A phenylalanine on a strand near the N-terminus marked the centre of the site on the addiction module antitoxin RelB from the Microgenomates group. On one side lay a helical surface with both apolar and charged side chains; on the other, a histidine-bearing loop and further strands. The binder was a nanobody, numbered here sequentially along its chain, as is the target. All structures and binding outcomes below were predicted by computation, and none was measured.

Target: MATKILFHREVEKDLKKLPKNIRERFFKRVKSIGQNPLSGIPLKGEFEGSRKVRLGDYRIVYQFSAKKKLALVYRIESRQGVYKK

Starting nanobody: QVQLQESGGGLVQAGSSLRLACAATGSLFNVGFVGWYRQAPGKQRGMVAIIFFGGTTYYADSVKGRFTISRDNAKNTVYLQMNSLKPEDTATYYCHAARYRFRGGTFDPDDYWGQGTQVTVSS

This is the structural model for those sequences.
């Protein structure tokens, strides 16, 4: 069975903050995560199994469990931190 | 514990409309999203539409403009309005939700599926 993609409830807040064109690309990138969940870069100091993938100037942060075949997207954040200007 | 029950499927002619309902027992409040997925014979289960708790929606390209997902929080129910149905929409439609528990330094998510409702669209 293919890896199922889940969204933490807080992801909706992150999605609403994205530019519209980035938000539209988000779901395509998430589909790619489901097809190859190990392609994300592992994160230290996060929840076990956390990984990140790039989405323009943002990154999608997810937890992957190979045993459960689940990928939980739980954060979308700016790659350069909170504030640039 | 969340239990999901789909209804509203059936056999219809192309161009018809159907409304699917996903009724939940238990609270959907802590579920981050509810989604409709579909699976035709010999295919993998694929996303059709999702709705987040706050009302944000997303649709697969193949159904955009024809299908509308909505929720009624008072009835703890999510709907999929399907218009302009095509034979390629023929599938078993499943309702999908997730629940999370924090344990051992991880979210420890679980997902829940209904048993599915059949939609068959004849030409």
């Amino acid at each position: 069975m293919a890896t199922k993609i889940l969204f933490h409830r807080e992801v909706e807040k992150d999605l609403k903050k994205l530019p519209k064109n980035i938000r539209e690309r988000f779901f395509k990138r998430v589909k790619s995560i489901g097809q190859n969940p190990l392609s994300g870069i592992p994160l230290k100091g996060e929840f076990e199994g956390s990984r990140k993938v790039r989405l323009g100037d943002y990154r999608i942060v997810y937890q992957f469990s190979a045993k459960k075949k689940l990928a939980l997207v739980y954060r979308i954040e700016s790659r350069q931190g909170v504030y640039k200007k | 514990q969340v239990q999901l029950q789909e209804s509203g499927g059936g056999l219809v002619q192309a161009g018809s409309s159907l409304r699917l309902a996903c009724a939940a027992t238990g609270s959907l409040f802590n579920v981050g999203f509810v989604g409709w997925y579909r699976q035709a014979p010999g295919k993998q289960r694929g996303m059709v539409a999702i709705i987040f708790f706050g009302g944000t929606t997303y649709y697969a390209d193949s159904v955009k403009g024809r299908f509308t997902i909505s929720r009624d929080n008072a009835k703890n129910t999510v709907y999929l309005q399907m218009n302009s149905l095509k034979p390629e929409d023929t599938a078993t439609y499943y309702c999908h939700a997730a629940r999370y528990r924090f344990r051992g330094g991880t979210f420890d998510p679980d997902d829940y599926w209904g048993q599915g409702t059949q939609v068959t669209v004849s030409s």

In this first working design, the nanobody's F33, I50 and F52 gathered around that phenylalanine, the target's F7. CDR2 hydrogen-bonded to the target's E12, while CDR3 spread across its K4, L6, H8 and F47.

## Mutant 1: G32N, F52L, T56V

Together, G32N in CDR1 and F52L and T56V in CDR2 were predicted to impair binding. The nanobody's F52 had lain against the target's F7, E12, L15 and F27, a surface leucine might cover less fully, and T56 had hydrogen-bonded to E12. No reliable complex emerged, so the substitutions could not be judged separately.

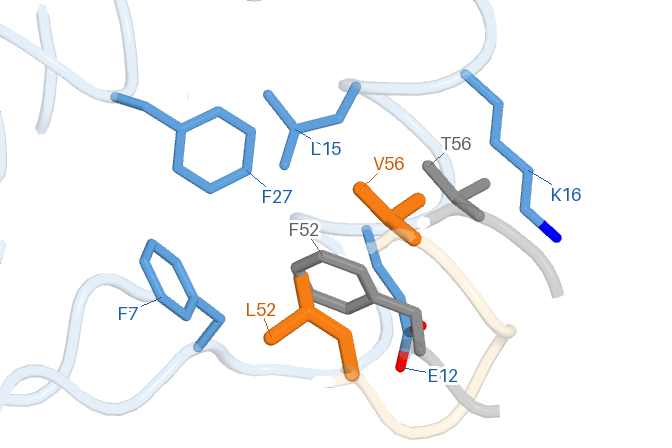
F52L and T56V near the target's F7, E12, L15, K16 and F27, with old side chains gray, new ones orange and target residues blue. These views use one predicted model apiece and draw its polar contacts as dashes; the discussion ignores those that don't recur across predictions.

## Mutant 2: I50L, F107I, D111Y

I50L in CDR2, with F107I and D111Y in CDR3, was predicted to impair binding severely. Originally, I50 had touched the target's F7 and F27, F107 had rested among its H8, F47, L72 and Y74, and D111 had paired with its K4. Tyrosine could not replace that salt bridge, but without a dependable model the cause remained open.

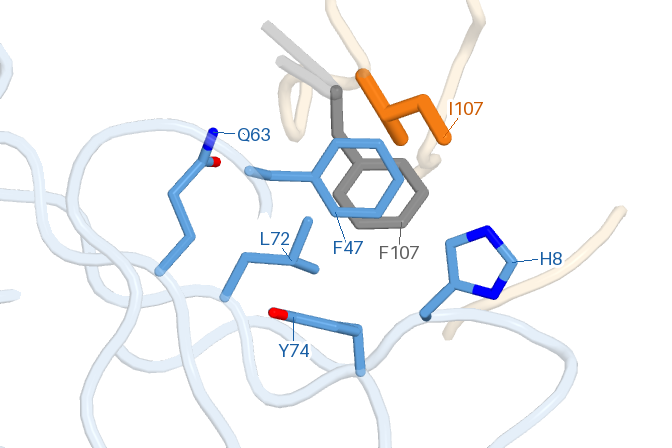
F107I, overlaid on the earlier pose, beside the target's H8, F47, L72 and Y74.

## Mutant 3: F33L, F52H, T106Y

Combining F33L, F52H and T106Y, one in each CDR, was predicted to impair binding greatly. The mutant could not be placed with confidence. Both phenylalanines had bordered the target's F7, and T106 had hydrogen-bonded to its Q63, so apolar and polar contacts were at risk together.

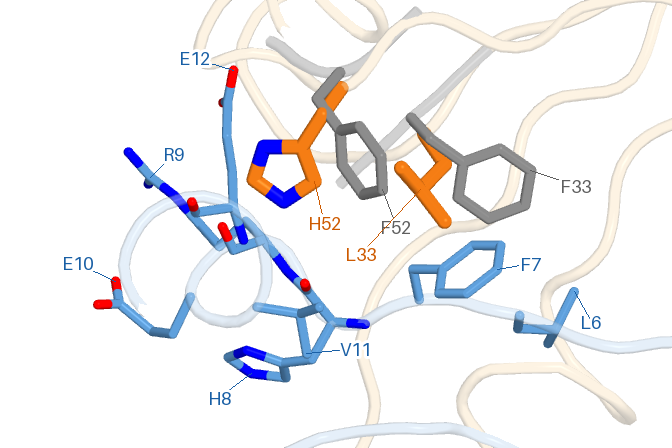
F52H and F33L, overlaid on the earlier pose, near the target's L6, F7 and E12.

## Mutant 4: F107P

Alone, F107P in CDR3 was predicted to impair binding sharply. No trustworthy complex was obtained. Proline lacks the reach of the ring that had met the target's H8, F47, L72 and Y74, and it restricts the backbone; either could have mattered in this version of the loop.

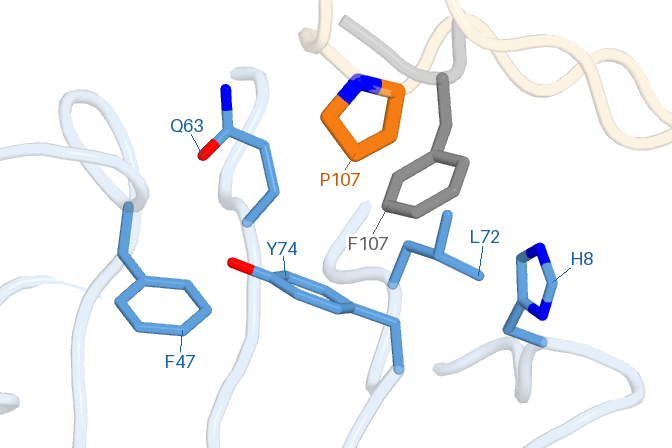
F107P beside the target's H8, F47, Q63, L72 and Y74.

## Mutant 5: F29D, F33E, F52N

F29D and F33E in CDR1, with F52N in CDR2, were predicted to impair binding heavily. F29 had only grazed the target's R9, but F33 and F52 had covered its F7. The new pose was uncertain, though the cost of burying charged and polar groups against a phenyl ring offered a plausible explanation.

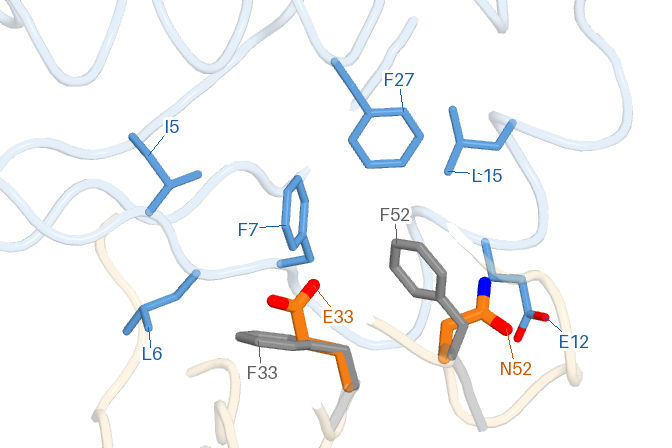
F52N and F33E, overlaid on the earlier pose, around the target's L6, F7, L15 and F27.

## Mutant 6: Y58F, F107I, P109T

Y58F in CDR2, joined by F107I and P109T in CDR3, was predicted to impair binding. Y58 had leaned on the target's F27, F107 on the patch around its F47, and P109 on its L6. With no convincing placement, the loss could not be assigned, and the starting sequence remained the working design.

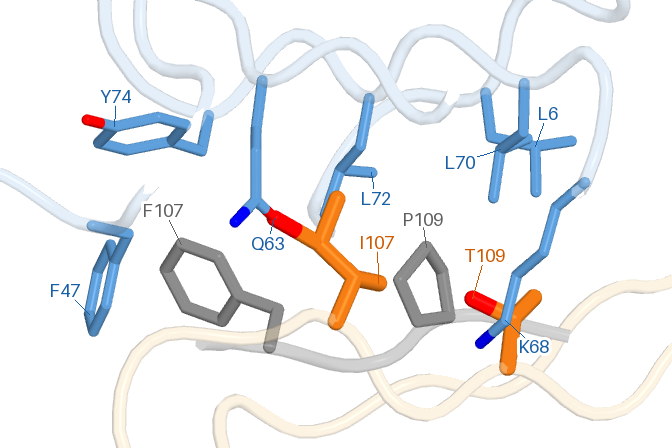
F107I and P109T near the target's L6, F47, L70 and L72.

## Mutant 7: F33Y, F53E, T56V

F33Y in CDR1, with F53E and T56V in CDR2, was predicted to improve binding. Y33 preserved the aromatic contact with the target's L6 and F7. Where F53 had hardly reached the target, E53 formed a salt bridge with its R9. V56 gave up threonine's side-chain hydrogen bond to the target's E12, but kept the backbone bond and nestled against E12 and K16. Charge pairing and apolar contact may both have helped, and all three substitutions entered the working design.

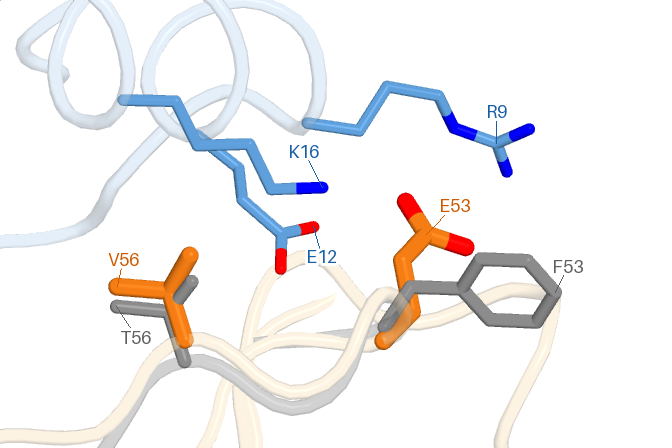
T56V and F53E with the target's R9, E12 and K16.

## Mutant 8: F52L

On its own, F52L in CDR2 was predicted to impair binding. Leucine still met the target's F7 and E12 but no longer its L15 and F27. The nanobody shifted, its Y33 leaving F7 and its I50 leaving F27, and new contacts elsewhere did not compensate. The larger ring appeared necessary to span strand and helices.

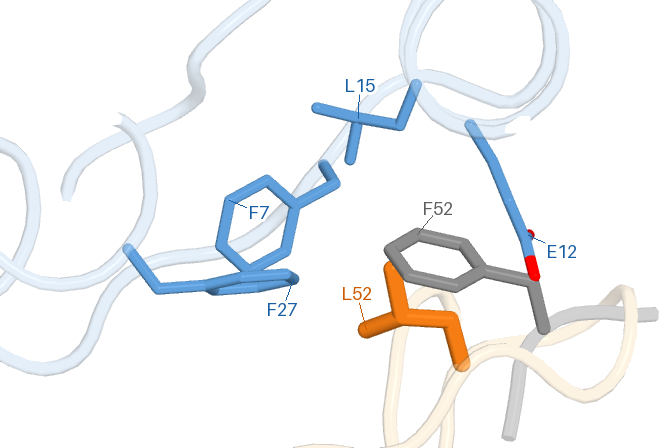
F52L among the target's F7, E12, L15 and F27.

## Mutant 9: P109A

P109A in CDR3 was predicted to leave binding essentially unchanged. Alanine only brushed the target's L6 and L70, against which proline had rested, suggesting that this contact contributed little. The substitution was not retained.

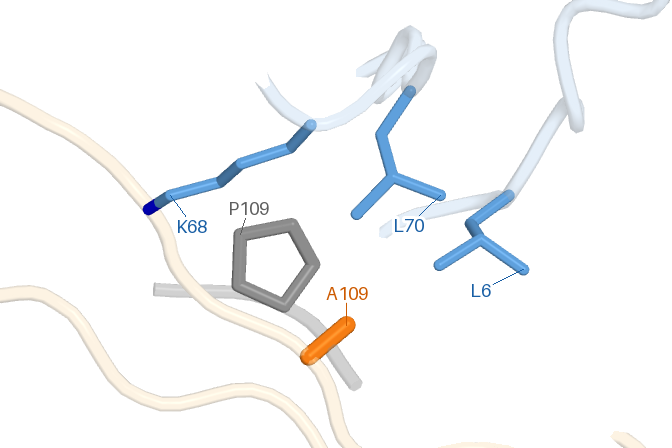
P109A near the target's L6, K68 and L70.

## Mutant 10: A98V, F107P

Paired in CDR3, A98V and F107P were predicted to improve binding, and both joined the working design. The contacts did not readily explain the gain. V98 scarcely touched the target's L6, P107 kept only a faint contact with its H8, and the nanobody's D108 lost its salt bridge to K68, although framework M47 gained the target's F27. Since F107P alone had been damaging in the starting sequence, its effect evidently depended on V98, the earlier substitutions or both.

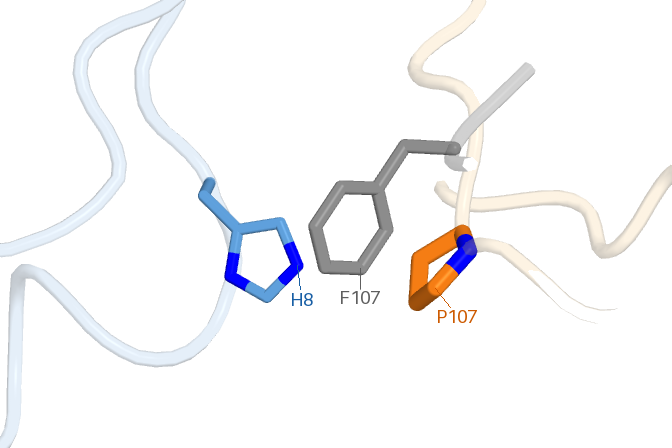
F107P beside the target's H8, with the previous binder overlaid on the new pose.

## Mutant 11: V98A, Y100E

The CDR3 substitutions V98A and Y100E were predicted to impair binding. Position 98 remained marginal to the target's L6. Glutamate retained the target's H8 but lost tyrosine's contact with R9 and its hydrogen bond to the F7 backbone. The missing ring may have mattered, though the reversion at 98 could have contributed.

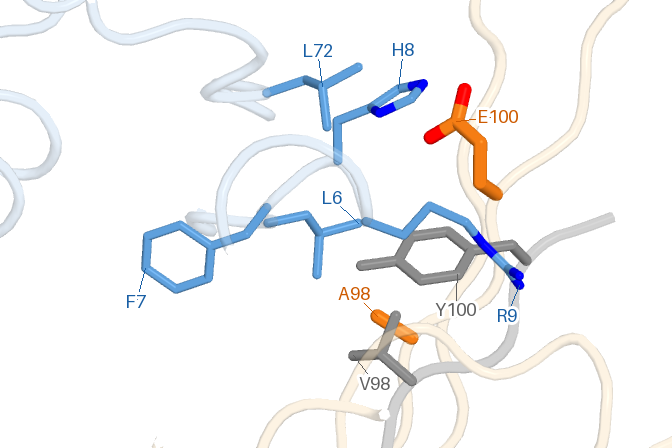
Y100E and V98A near the target's L6, F7, H8 and R9.

## Mutant 12: I50N

I50N in CDR2 was enough for a large predicted impairment of binding. Isoleucine had sat against the target's F7 and F27, and the mutant yielded no credible complex. An amide there would probably have shed water without finding hydrogen-bonding partners.

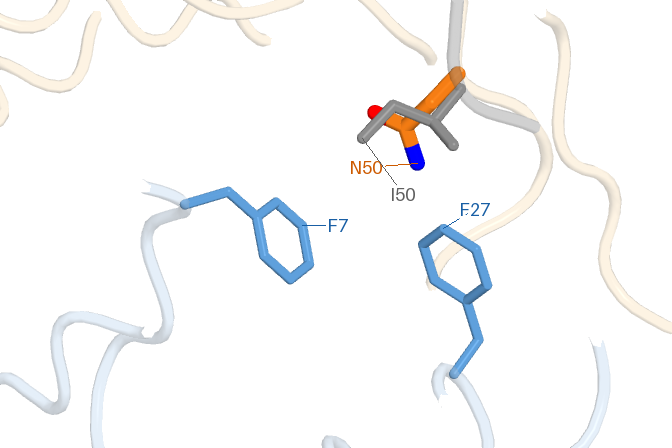
I50N, overlaid on the earlier pose, beside the target's F7 and F27.

## Mutant 13: V56A, Y100F

V56A in CDR2 and Y100F in CDR3 were predicted to impair binding markedly. A56 held the target's E12 but fell short of K16. F100 lay against the target's F7, H8 and R9 but had no hydroxyl to bond with the F7 backbone. The nanobody's F52 also lost the target's F27, so no single loss could be blamed.

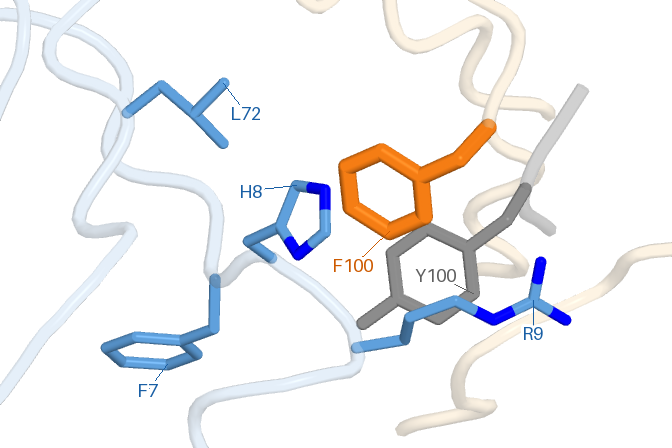
Y100F with the target's F7, H8, R9 and L72.

## Mutant 14: Y100N

By itself, Y100N in CDR3 was predicted to impair binding. Asparagine stayed against the target's H8 and hydrogen-bonded to the backbone of R9 instead of F7, but lost the broader contact with R9. As with glutamate, a small polar group seemed a poor replacement for the ring.

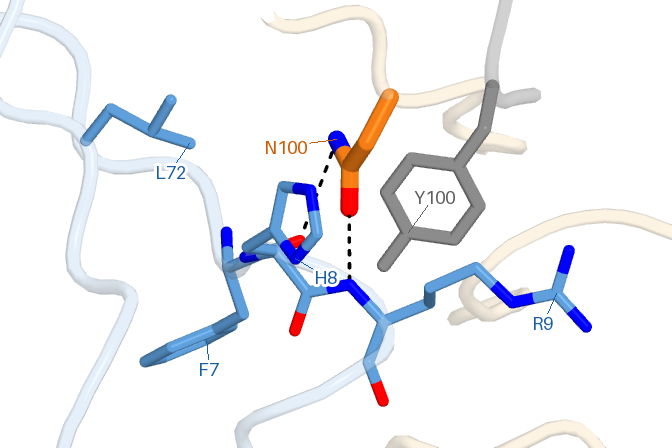
Y100N with the target's F7, H8, R9 and L72.

## Mutant 15: G54K, V98S, P107Y

G54K in CDR2, with V98S and P107Y in CDR3, was predicted to impair binding substantially. Yet K54 kept the backbone bond to the target's E12, S98 met its L6, and Y107 reached its H8, F47, L72 and Y74. Elsewhere, the nanobody's M47 lost F27 and its D111 lost L6. The contacts did not account for so large a decline.

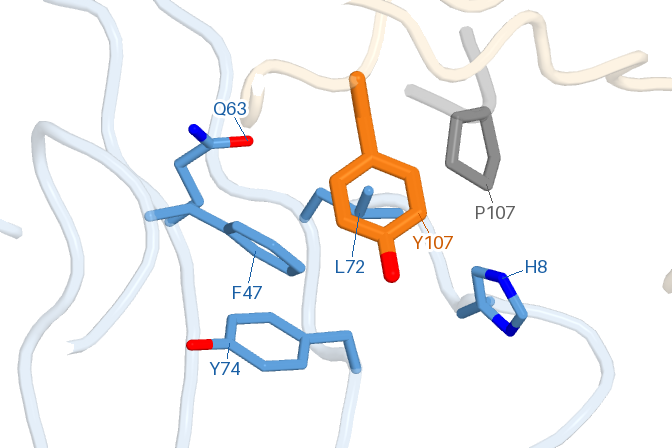
P107Y among the target's H8, F47, L72 and Y74, with the previous binder overlaid on the new pose.

## Mutant 16: P109A

Introduced into the current working design, P109A in CDR3 was predicted to improve binding and was kept. Alanine loosened proline's contact with the target's L6 and L72, and Y100 lost its bond to the F7 backbone. However, the nanobody's R101 gained a backbone hydrogen bond to the target's H8, F102 settled against H8, and P107 reached F47. With a proline now at 107, removing the one at 109 may have let the loop settle differently.

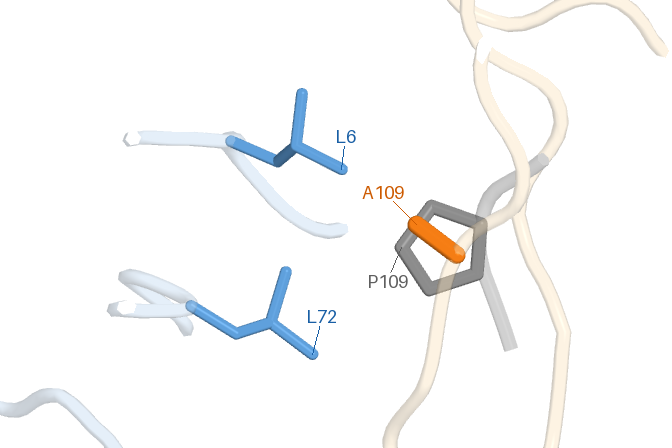
P109A near the target's L6 and L72.

## What the target favored

The best design carried F33Y, F53E, T56V, A98V, F107P and P109A. Its complex was modelled with confidence, and it was predicted to bind far better than the starting nanobody.

Final nanobody: QVQLQESGGGLVQAGSSLRLACAATGSLFNVGYVGWYRQAPGKQRGMVAIIFEGGVTYYADSVKGRFTISRDNAKNTVYLQMNSLKPEDTATYYCHAVRYRFRGGTPDADDYWGQGTQVTVSS

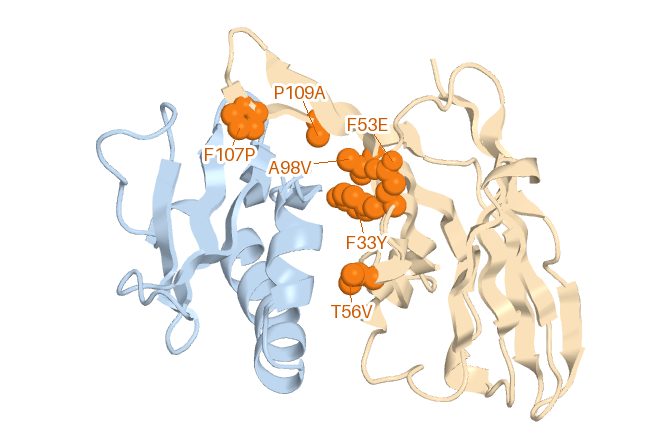
The final complex, with the target pale blue, the nanobody pale orange and side chains that differ from the start as orange spheres.

The predictions favored an apolar, largely aromatic cover for the target's F7, L15 and F27, with phenylalanine at nanobody position 52, isoleucine at 50 and tyrosines at 33 and 58. In the final model, Y33 also hydrogen-bonded to the F7 backbone. The backbone of G54, G55 and V56 held the target's E12, with valine reaching K16. In CDR3, Y100 covered the target's H8 and R9, while residues 101, 102, 107 and 108 converged on H8.

Complementary charges lined the rim, where the nanobody's D61, K64, D108 and D111 paired with the target's K28, E24, K68 and K4, respectively. The nanobody's R103 remained close to the like charge of K68, and E53's bridge to R9 was not among the final contacts.

The predictions disfavored a polar side chain at 50, a smaller one at 52 and small polar replacements at 100. They supported proline at 107 and alanine at 109 only in the company of other substitutions, so those positions were best judged as parts of a whole loop.